Target, a bacterial death-on-curing family toxin of a type II toxin-antitoxin system: MNGEYTFLTYDDVLELHGDMIRHFGGSPGLRDQGLLESALAQPMQSFGGQYVHENIFDMAAAYCFHIAKNHPFVDGNKRTAAYAALIFFGANGIQMSPDPEDFARVVNDVAAGAMSKEALTEYFRKHAAGS

Starting design, an 84-residue minibinder: MWERIVARLRRAVERGEDPREVFASLSEAEKLLFLTELAFELLAEGEDAREEIREIRRLLREGGFGEGALRVFRRLRERRRRRR

Co-folded model of the target and the binder:
Amino acid sequence: MNGEYTFLTYDDVLELHGDMIRHFGGSPGLRDQGLLESALAQPMQSFGGQYVHENIFDMAAAYCFHIAKNHPFVDGNKRTAAYAALIFFGANGIQMSPDPEDFARVVNDVAAGAMSKEALTEYFRKHAAGS
Amino acid sequence: MWERIVARLRRAVERGEDPREVFASLSEAEKLLFLTELAFELLAEGEDAREEIREIRRLLREGGFGEGALRVFRRLRERRRRRR
């Protein structure tokens, strides 16, 4: 079993969000703690001793997708979704090099319901170094 | 693009303005672009980062830009090492 992934905690994501609001602006605050907890549970979801998200790209996509879609914060949900996914990649040894303007469009599309989680997984896989 | 963002930040610093106000005024696309480059710098050894991005980080580092993200990144790496 691939038990070697290092996941973001609830407090990690609150810190990322707070840091982002402090430096990029926006209204602070968490709208719904349960929605954040639900989003952060997705990447580590398991069944029968196996992660439902079978690889690191699926897990990162789950962070990005569910934070953006669940909208747990007053402001900065898209930014936090993007940041969480990228920090997760880096901490787990995956170097990412997406085009930033294209990635912004991708995250906006996810939030608008125009991009599936599966498509986001493939986007991340395509933009990983050495892929 | 990047040149315009860097020029705006340089002018703000030269005028004694808070560069965080420049960041707050950026479009969502510009904010995500900058966050992506910051995360990219965390992943790279700094050698592959564009000169403009390194300059932007240097200008903002004194204001604590990215300190929270760096602490989270370090905690994740520390947690990963303990599991090995």
């Amino acid at each position: 079993m691939n038990g070697e992934y290092t996941f973001l905690t609830y407090d990690d994501v609150l810190e990322l969000h707070g840091d982002m609001i402090r430096h990029f602006g926006g209204s602070p605050g968490l709208r719904d703690q349960g929605l954040l907890e639900s989003a952060l549970a997705q990447p580590m979801q398991s069944f029968g001793g196996q992660y439902v998200h079978e690889n690191i790209f699926d897990m990162a996509a789950a962070y990005c997708f569910h934070i953006a879609k669940n909208h747990p914060f007053v402001d900065g949900n898209k930014r936090t979704a993007a940041y969480a996914a990228l920090i997760f990649f880096g901490a787990n040894g995956i170097q990412m090099s997406p085009d930033p303007e294209d990635f912004a469009r991708v995250v906006n599309d996810v939030a608008a319901g125009a991009m599936s989680k599966e498509a986001l997984t493939e986007y991340f896989r395509k933009h990983a170094a050495g892929s | 693009m990047w040149e315009r963002i860097v020029a705006r930040l340089r002018r703000a610093v030269e005028r004694g303005e808070d560069p965080r106000e420049v960041f707050a005024s950026l479009s969502e696309a510009e904010k995500l672009l900058f966050l992506t480059e910051l995360a990219f710098e965390l992943l790279a050894e700094g050698e592959d980062a564009r000169e403009e991005i390194r300059e932007i980080r240097r200008l903002l580092r004194e204001g604590g830009f990215g300190e929270g993200a760096l602490r989270v990144f370090r905690r994740l790496r520390e947690r990963r090492r303990r599991r090995r």

The site on the target included a helical stretch from Asp12 to Phe24, another from Arg79 to Asn92, the N-terminal loop, and the segment from Gly93 to Ala104. The starting binder could not be placed on the target with confidence. All structures and binding effects described here were computed, and none was checked by experiment. Each variant was made by changing the working design, the best binder up to that point, and was compared with it.

## Variant 1: Ala29, Gly64 and Arg71

The changes p.Ala29Phe, p.Gly64Val and p.Arg71Glu scored about level with the starting design and were not kept. Neither binder had a dependable placement, so there were no contacts to compare.

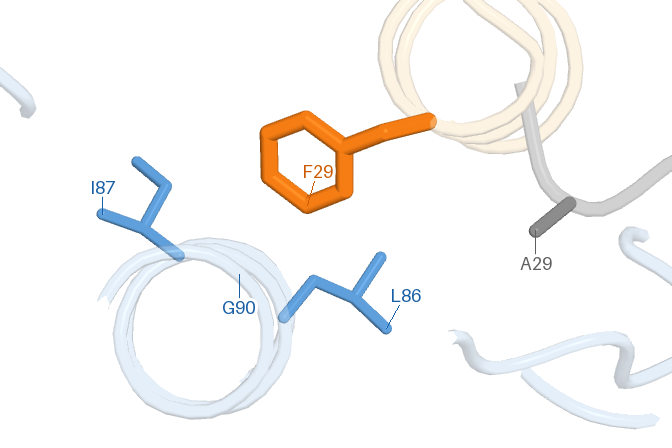
The p.Ala29Phe change near target Leu86, Ile87 and Gly90, with the old binder overlaid on the new pose, the old side chain gray, the new one orange and target residues blue. Dashes in these pictures mark polar contacts in a single prediction; the text goes by what most predictions agree on, which may be fewer bonds.

## Variant 2: Met1, Leu32 and Arg79

Together, p.Met1Arg, p.Leu32Trp and p.Arg79Lys scored below the starting design and were dropped. The binding mode remained uncertain, leaving the loss unexplained.

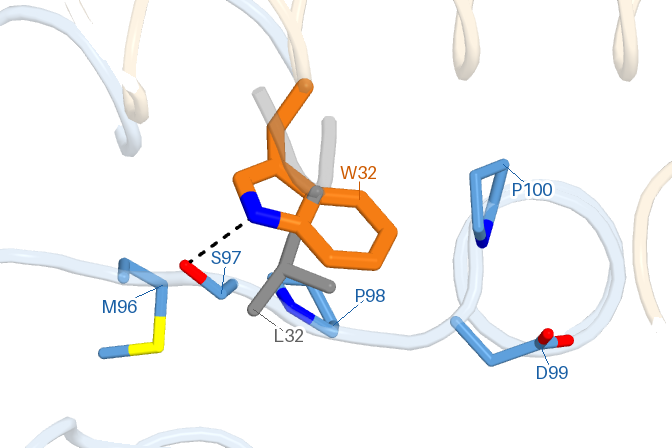
Overlay of p.Leu32Trp beside target Met96 through Pro100.

## Variant 3: Leu35

In helix 3, p.Leu35Arg gave a predicted loss and was discarded. Again there was no reliable interface from which to read a cause.

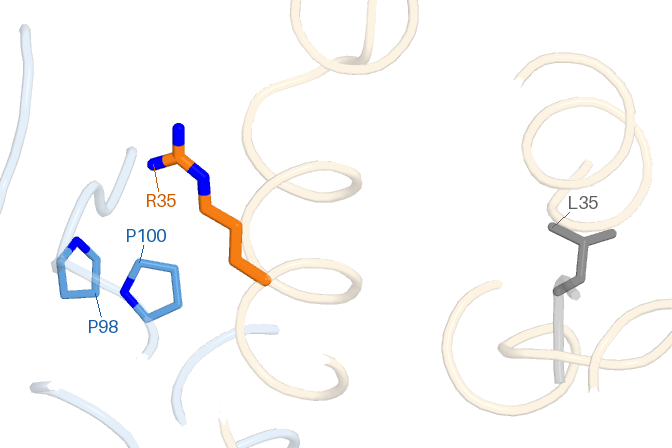
Overlay of p.Leu35Arg with target Pro98 and Pro100.

## Variant 4: Phe40

The change p.Phe40Arg was predicted to stabilize the complex, and this variant became the working design. The binder now took up a defined position, although Arg40, in helix 3, only grazed target Gln95. A polar side chain may have suited that neighbor better than an aromatic ring, but so light a contact did not fully explain the gain.

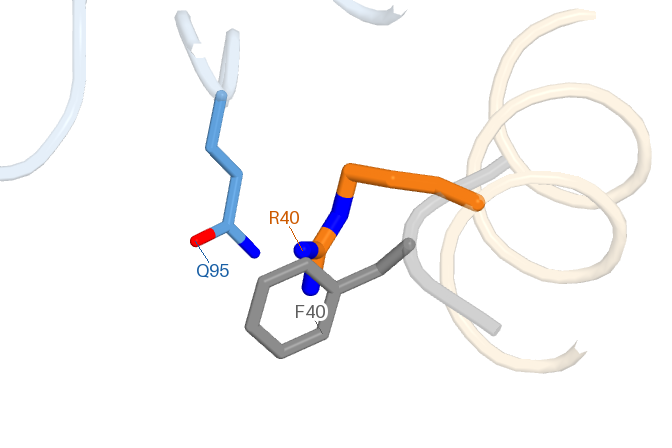
Overlay of p.Phe40Arg next to target Gln95.

## Variant 5: Thr36, Gly68 and Phe73

Combining p.Thr36Tyr, p.Gly68Thr and p.Phe73Met brought a predicted gain, and all three were carried forward. Thr36 had rested against target Leu86. Tyr36 kept that contact, reached target Met96, and hydrogen-bonded to the backbone of target Ile94 and Met96.

In helix 5, Thr68 lay against target Glu15 and Asp19, replacing the glycine's backbone hydrogen bond to Asp19. Met73 retained the phenylalanine's contacts with target Ile87 and Gly90 but not Ala91, and binder Val72 also met Ile87. Other backbone hydrogen bonds to target His23 and Asp19 disappeared. Broader packing may have outweighed the lost bonds, though no single change could be credited.

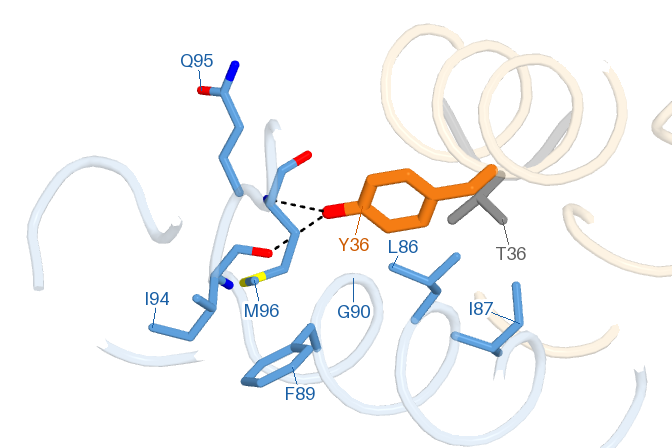
The p.Thr36Tyr change among target Leu86, Ile94, Gln95 and Met96.

## Variant 6: Arg40, Ala69 and Leu76

A variant carrying p.Arg40Ser, p.Ala69Trp and p.Leu76Gln scored far below the working design and was rejected. Arg40 had contacted target Gln95, Ala69 target Tyr83, and Leu76 target Thr6, Leu8 and Ala91. Afterward the binder had no clear placement. Crowding from a tryptophan in an alanine's space was one possible cause, inseparable from the other two changes.

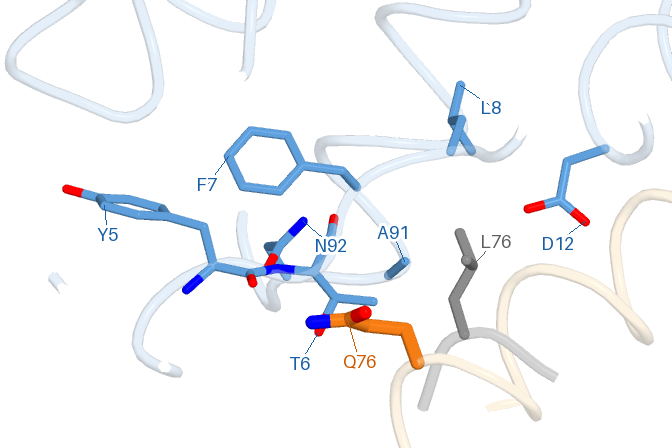
The p.Leu76Gln change, superimposed on the earlier pose, near target Thr6, Leu8 and Ala91.

## Variant 7: Leu76

On its own, p.Leu76Tyr was expected to reduce affinity and was not adopted. The tyrosine kept the leucine's contact with target Ala91 but left target Thr6 and Leu8 for Asn92 and Gly93. Binder Arg83 gained a salt bridge to target Glu4, while Arg75 lost its bridge to target Glu15 and Val72 lost touch with target Leu16. The larger ring probably disturbed how helix 5 sat.

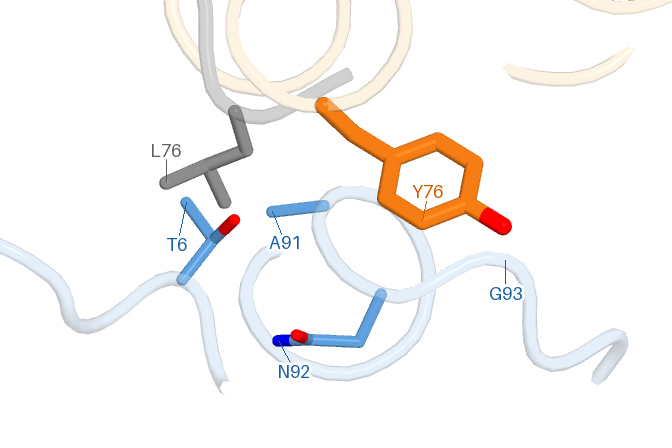
Overlay of p.Leu76Tyr with target Thr6, Ala91, Asn92 and Gly93.

## Variant 8: Tyr36 and Phe65

A large predicted loss followed p.Tyr36Met and p.Phe65Asn, so neither was kept. Tyr36 had provided packing and hydrogen bonds around target Met96, and Phe65, in a loop, had leaned on target His23. With both rings replaced the binder could not be placed reliably, and the two effects could not be separated.

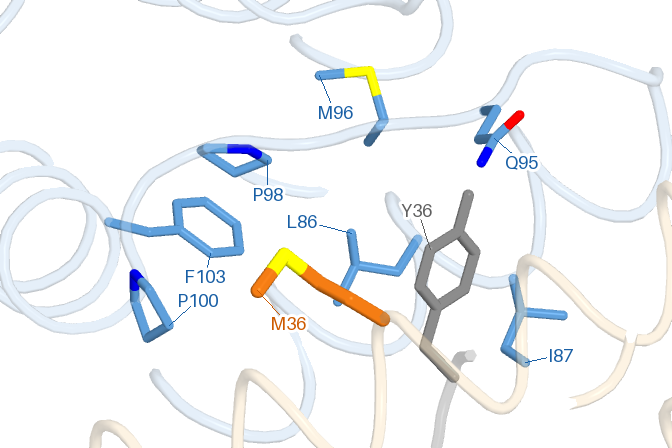
The p.Tyr36Met change with target Leu86, Met96, Pro98 and Phe103.

## Variant 9: Tyr36

The single change p.Tyr36Arg was predicted to destabilize the complex severely and was set aside. No well-defined binding mode survived. The tyrosine had lain against target Leu86 and Met96, a nonpolar surface that likely accommodated a charged group poorly.

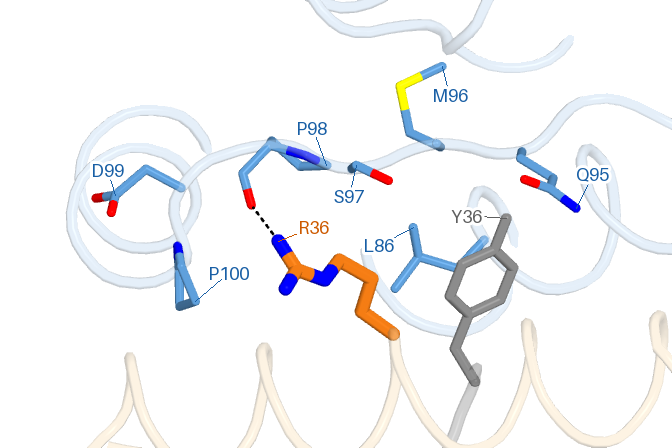
The p.Tyr36Arg change near target Leu86 and Gln95 through Pro100.

## Variant 10: Val72

With p.Val72Lys, the binder scored below the working design, and valine stayed. Val72 had nestled against target Asp12, Leu16 and Ile87. Lysine gave up the two hydrophobic partners and formed salt bridges with target Asp12 and Glu15, while binder Arg75 lost its bridges to the same pair. The new ion pairs apparently just replaced existing ones, at the cost of nonpolar packing.

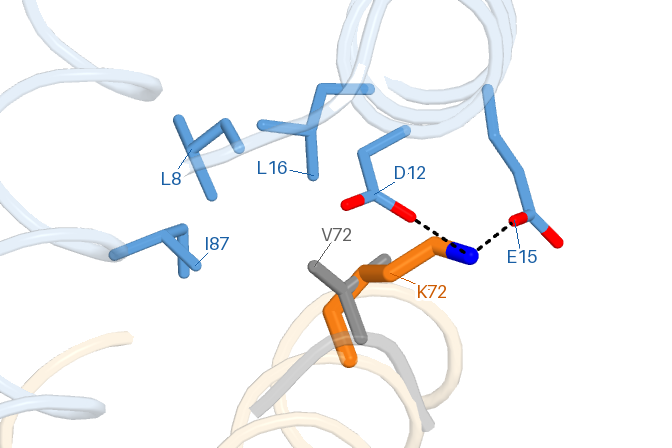
The p.Val72Lys change among target Asp12, Glu15, Leu16 and Ile87.

## Variant 11: Phe23, Leu32 and Leu33

The set p.Phe23Tyr, p.Leu32Ala and p.Leu33Lys was expected to reduce affinity sharply and was dropped. Binder Phe23 had made no lasting target contact. Leu32, however, had touched target Met20, Phe24 and Tyr83, and Leu33 had sat among target Leu86, Pro98, Pro100 and Phe103. The variant's placement became uncertain, plausibly because shortening one leucine and putting a charge in place of the other undermined this hydrophobic patch.

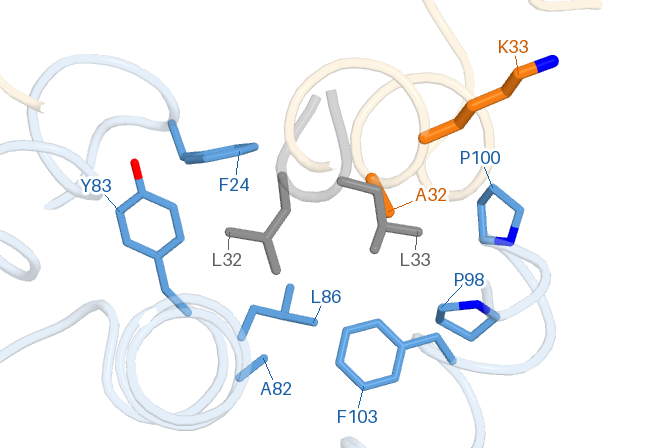
The p.Leu33Lys and p.Leu32Ala changes, superimposed on the earlier pose, with target Phe24, Tyr83, Leu86 and Phe103.

## Variant 12: Arg75 and Arg80

Pairing p.Arg75Val with p.Arg80Ser produced a large predicted loss, and both arginines were retained. Val75 still touched target Asp12 but could not reproduce the salt bridges to Asp12 and Glu15. Arg80 had brushed target Glu4, Thr6, Ala91 and Asn92, whereas serine brushed only Ala91. The binder also shifted on the target. Lost charge pairing seemed the likeliest cause, although neither change was tested alone.

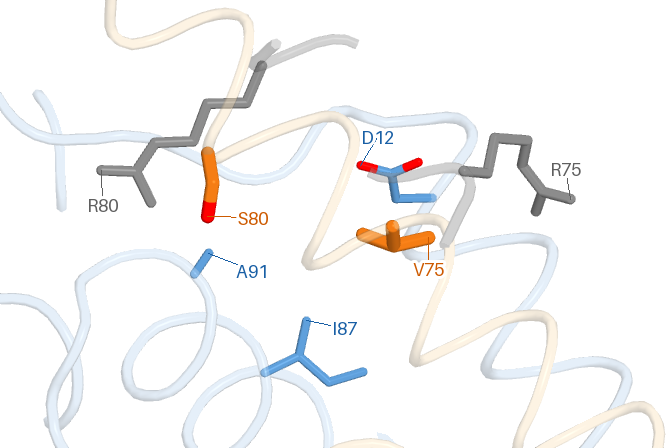
Overlay of p.Arg80Ser and p.Arg75Val with target Asp12, Ile87 and Ala91.

## Variant 13: Leu35, Tyr36 and Arg40

The changes p.Leu35Tyr, p.Tyr36Phe and p.Arg40Lys were together predicted to destabilize the complex and were not kept. Position 35 moved from target Tyr83 to His23 and Phe24. Phe36 lay on target Leu86, Ile87 and Gly90, without the tyrosine's hydrogen bonds or its contact with target Met96. Lys40 hydrogen-bonded to target Gln95, against which arginine had packed, and binder Val72 lost target Ile87. Two of the changes were chemically conservative, yet contacts rearranged too widely to assign the loss.

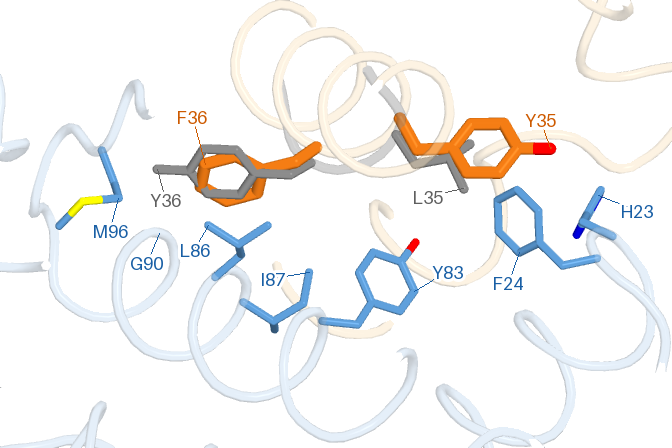
The p.Tyr36Phe and p.Leu35Tyr changes with target His23, Phe24, Tyr83, Leu86 and Met96.

## Variant 14: Leu32

The change p.Leu32Met was expected to enhance affinity and entered the working design. Where leucine had contacted target Met20, Phe24 and Tyr83, methionine ran along target Arg79, Ala82, Tyr83 and Leu86. Its flexible, unbranched chain may have fitted that helical face better while remaining hydrophobic. Elsewhere, binder Leu76 gained contacts with target Phe7 and Phe88, and binder Arg79 with target Thr6.

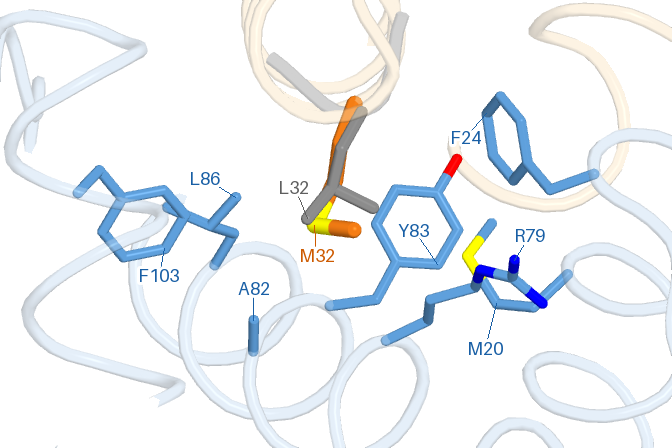
The p.Leu32Met change among target Met20, Phe24, Arg79, Ala82, Tyr83 and Leu86.

## Variant 15: Leu33

The p.Leu33Ile variant scored far below the working design and was discarded. Isoleucine still met target Pro98 and Pro100 but no longer reached Leu86 or Phe103. Because the two side chains are isomers, the result pointed to shape: branching nearer the backbone seemed to leave part of this pocket unfilled.

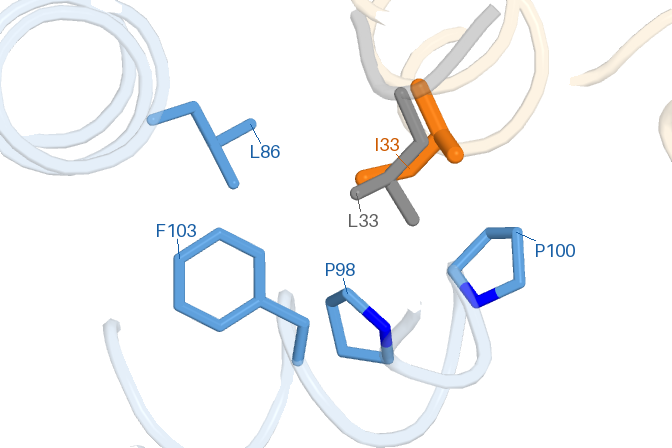
The p.Leu33Ile change with target Leu86, Pro98, Pro100 and Phe103.

## Variant 16: Glu30

Predicted binding was essentially unchanged by p.Glu30Ile, so glutamate remained. Both side chains rested on target Pro100, suggesting that this contact depended little on charge.

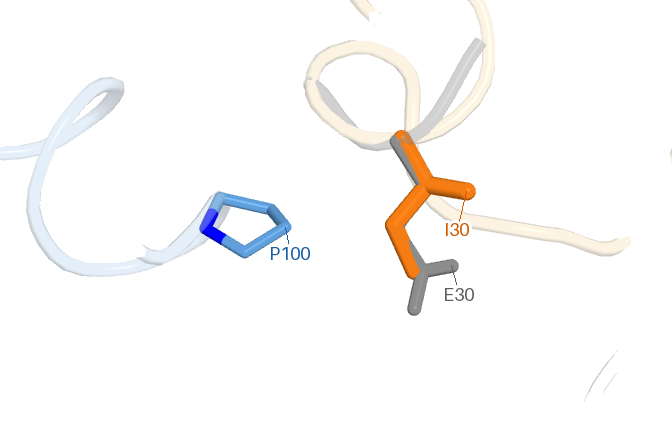
The p.Glu30Ile change beside target Pro100.

## Variant 17: Arg79

Introducing p.Arg79Phe caused a large predicted loss, and the change was rejected. The binder's arginine had packed against target Thr6, hydrogen-bonded to the backbone of target Phe7 and formed a salt bridge with target Asp12. Phenylalanine could supply neither polar interaction, which may explain why the binder no longer had a definite position.

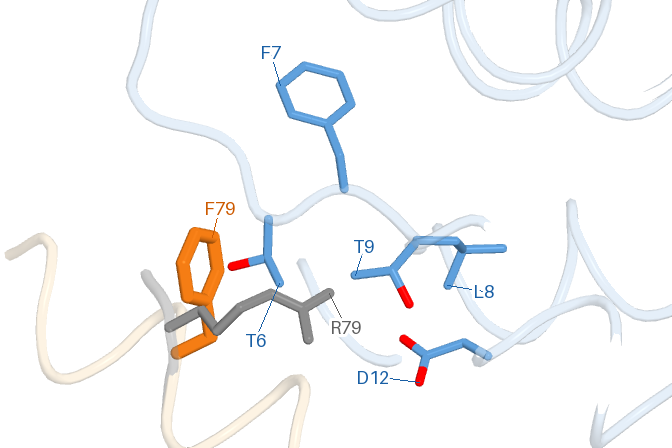
The p.Arg79Phe change near target Thr6 through Thr9 and Asp12.

## Variant 18: Lys31 and Leu76

Together, p.Lys31Gln and p.Leu76Ala scored above the working design and were carried forward. Gln31 touched target Phe24, as lysine had. Leu76 had packed against target Thr6, Phe7, Leu8, Phe88 and Ala91, whereas alanine only skimmed that area. Binder Arg79 moved its packing from target Thr6 to Thr9, and binder Arg80 rearranged its hydrogen bonding to Thr6 and lost a bond to target Asn92. A smaller residue may have let helix 5 settle differently, but the contacts did not clearly explain the gain, and either change could have contributed.

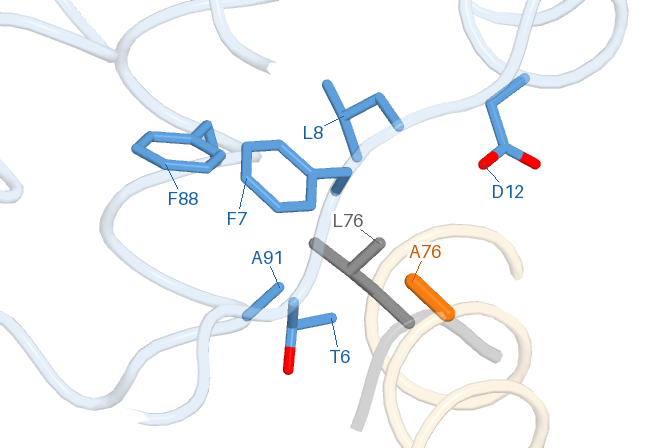
The p.Leu76Ala change with target Thr6, Phe7, Leu8, Phe88 and Ala91.

## Variant 19: Tyr36, Glu41 and Phe65

The combination of p.Tyr36Ala, p.Glu41Arg and p.Phe65Tyr was predicted to stabilize the complex and was kept. Ala36 held on to target Leu86 but gave up target Met96 and the hydrogen bonds to the target backbone. Arg41 made glancing contact with target Gln95, whereas glutamate had had no steady partner. Tyr65 preserved the ring contact with target His23, and binder Met32 exchanged target Leu86 for Met20 and Phe24. The source of the gain was unresolved, but the hydrogen bonds of Tyr36 were evidently dispensable in this combination.

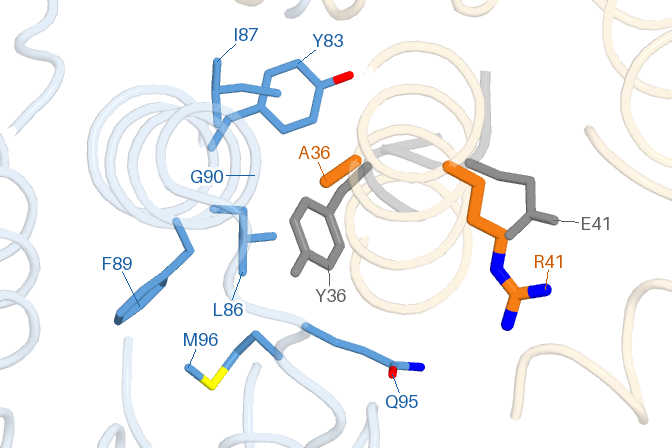
The p.Tyr36Ala and p.Glu41Arg changes with target Leu86, Gly90, Gln95 and Met96.

## The final design

Variant 19 was the best overall and scored far above the start, with a confidently modeled interface. Its sequence was: MWERIVARLRRAVERGEDPREVFASLSEAEQMLFLAELARRLLAEGEDAREEIREIRRLLREGGYGETALRVMRRARERRRRRR

It differed from the start by p.Lys31Gln, p.Leu32Met, p.Thr36Ala, p.Phe40Arg, p.Glu41Arg, p.Phe65Tyr, p.Gly68Thr, p.Phe73Met and p.Leu76Ala.

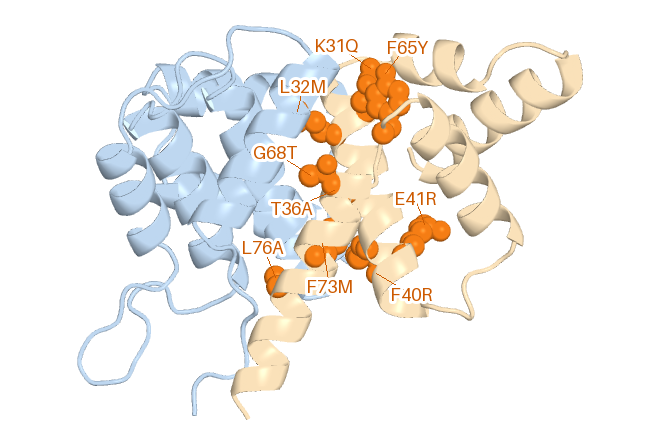
The whole final complex, with the target pale blue, the binder pale orange and side chains that differ from the start as orange spheres.

## What the predictions favored

Binder helices 3 and 5 carried most of the interface. On helix 3, the predictions favored hydrophobic side chains of particular shapes: methionine at 32 against target Met20, Phe24 and Tyr83, and leucine at 33 reaching target Leu86 and Phe103. Arginine was preferred to phenylalanine at 40, beside target Gln95. Position 36 accepted tyrosine or alanine against target Leu86, each alongside other changes, and every improved design kept an aromatic ring at loop position 65, near target His23.

On helix 5, they favored nonpolar contact with target Ile87, supplied by Val72 and Met73, together with arginines at 75 and 79 facing the acidic patch of target Asp12 and Glu15. Position 76 could be as small as alanine.

The predictions disfavored positive charge at binder positions 36 and 72, isoleucine at 33, a bulky tyrosine at 76, and nonpolar replacements for the salt-bridging arginines, shown directly at 79 and only in combination at 75.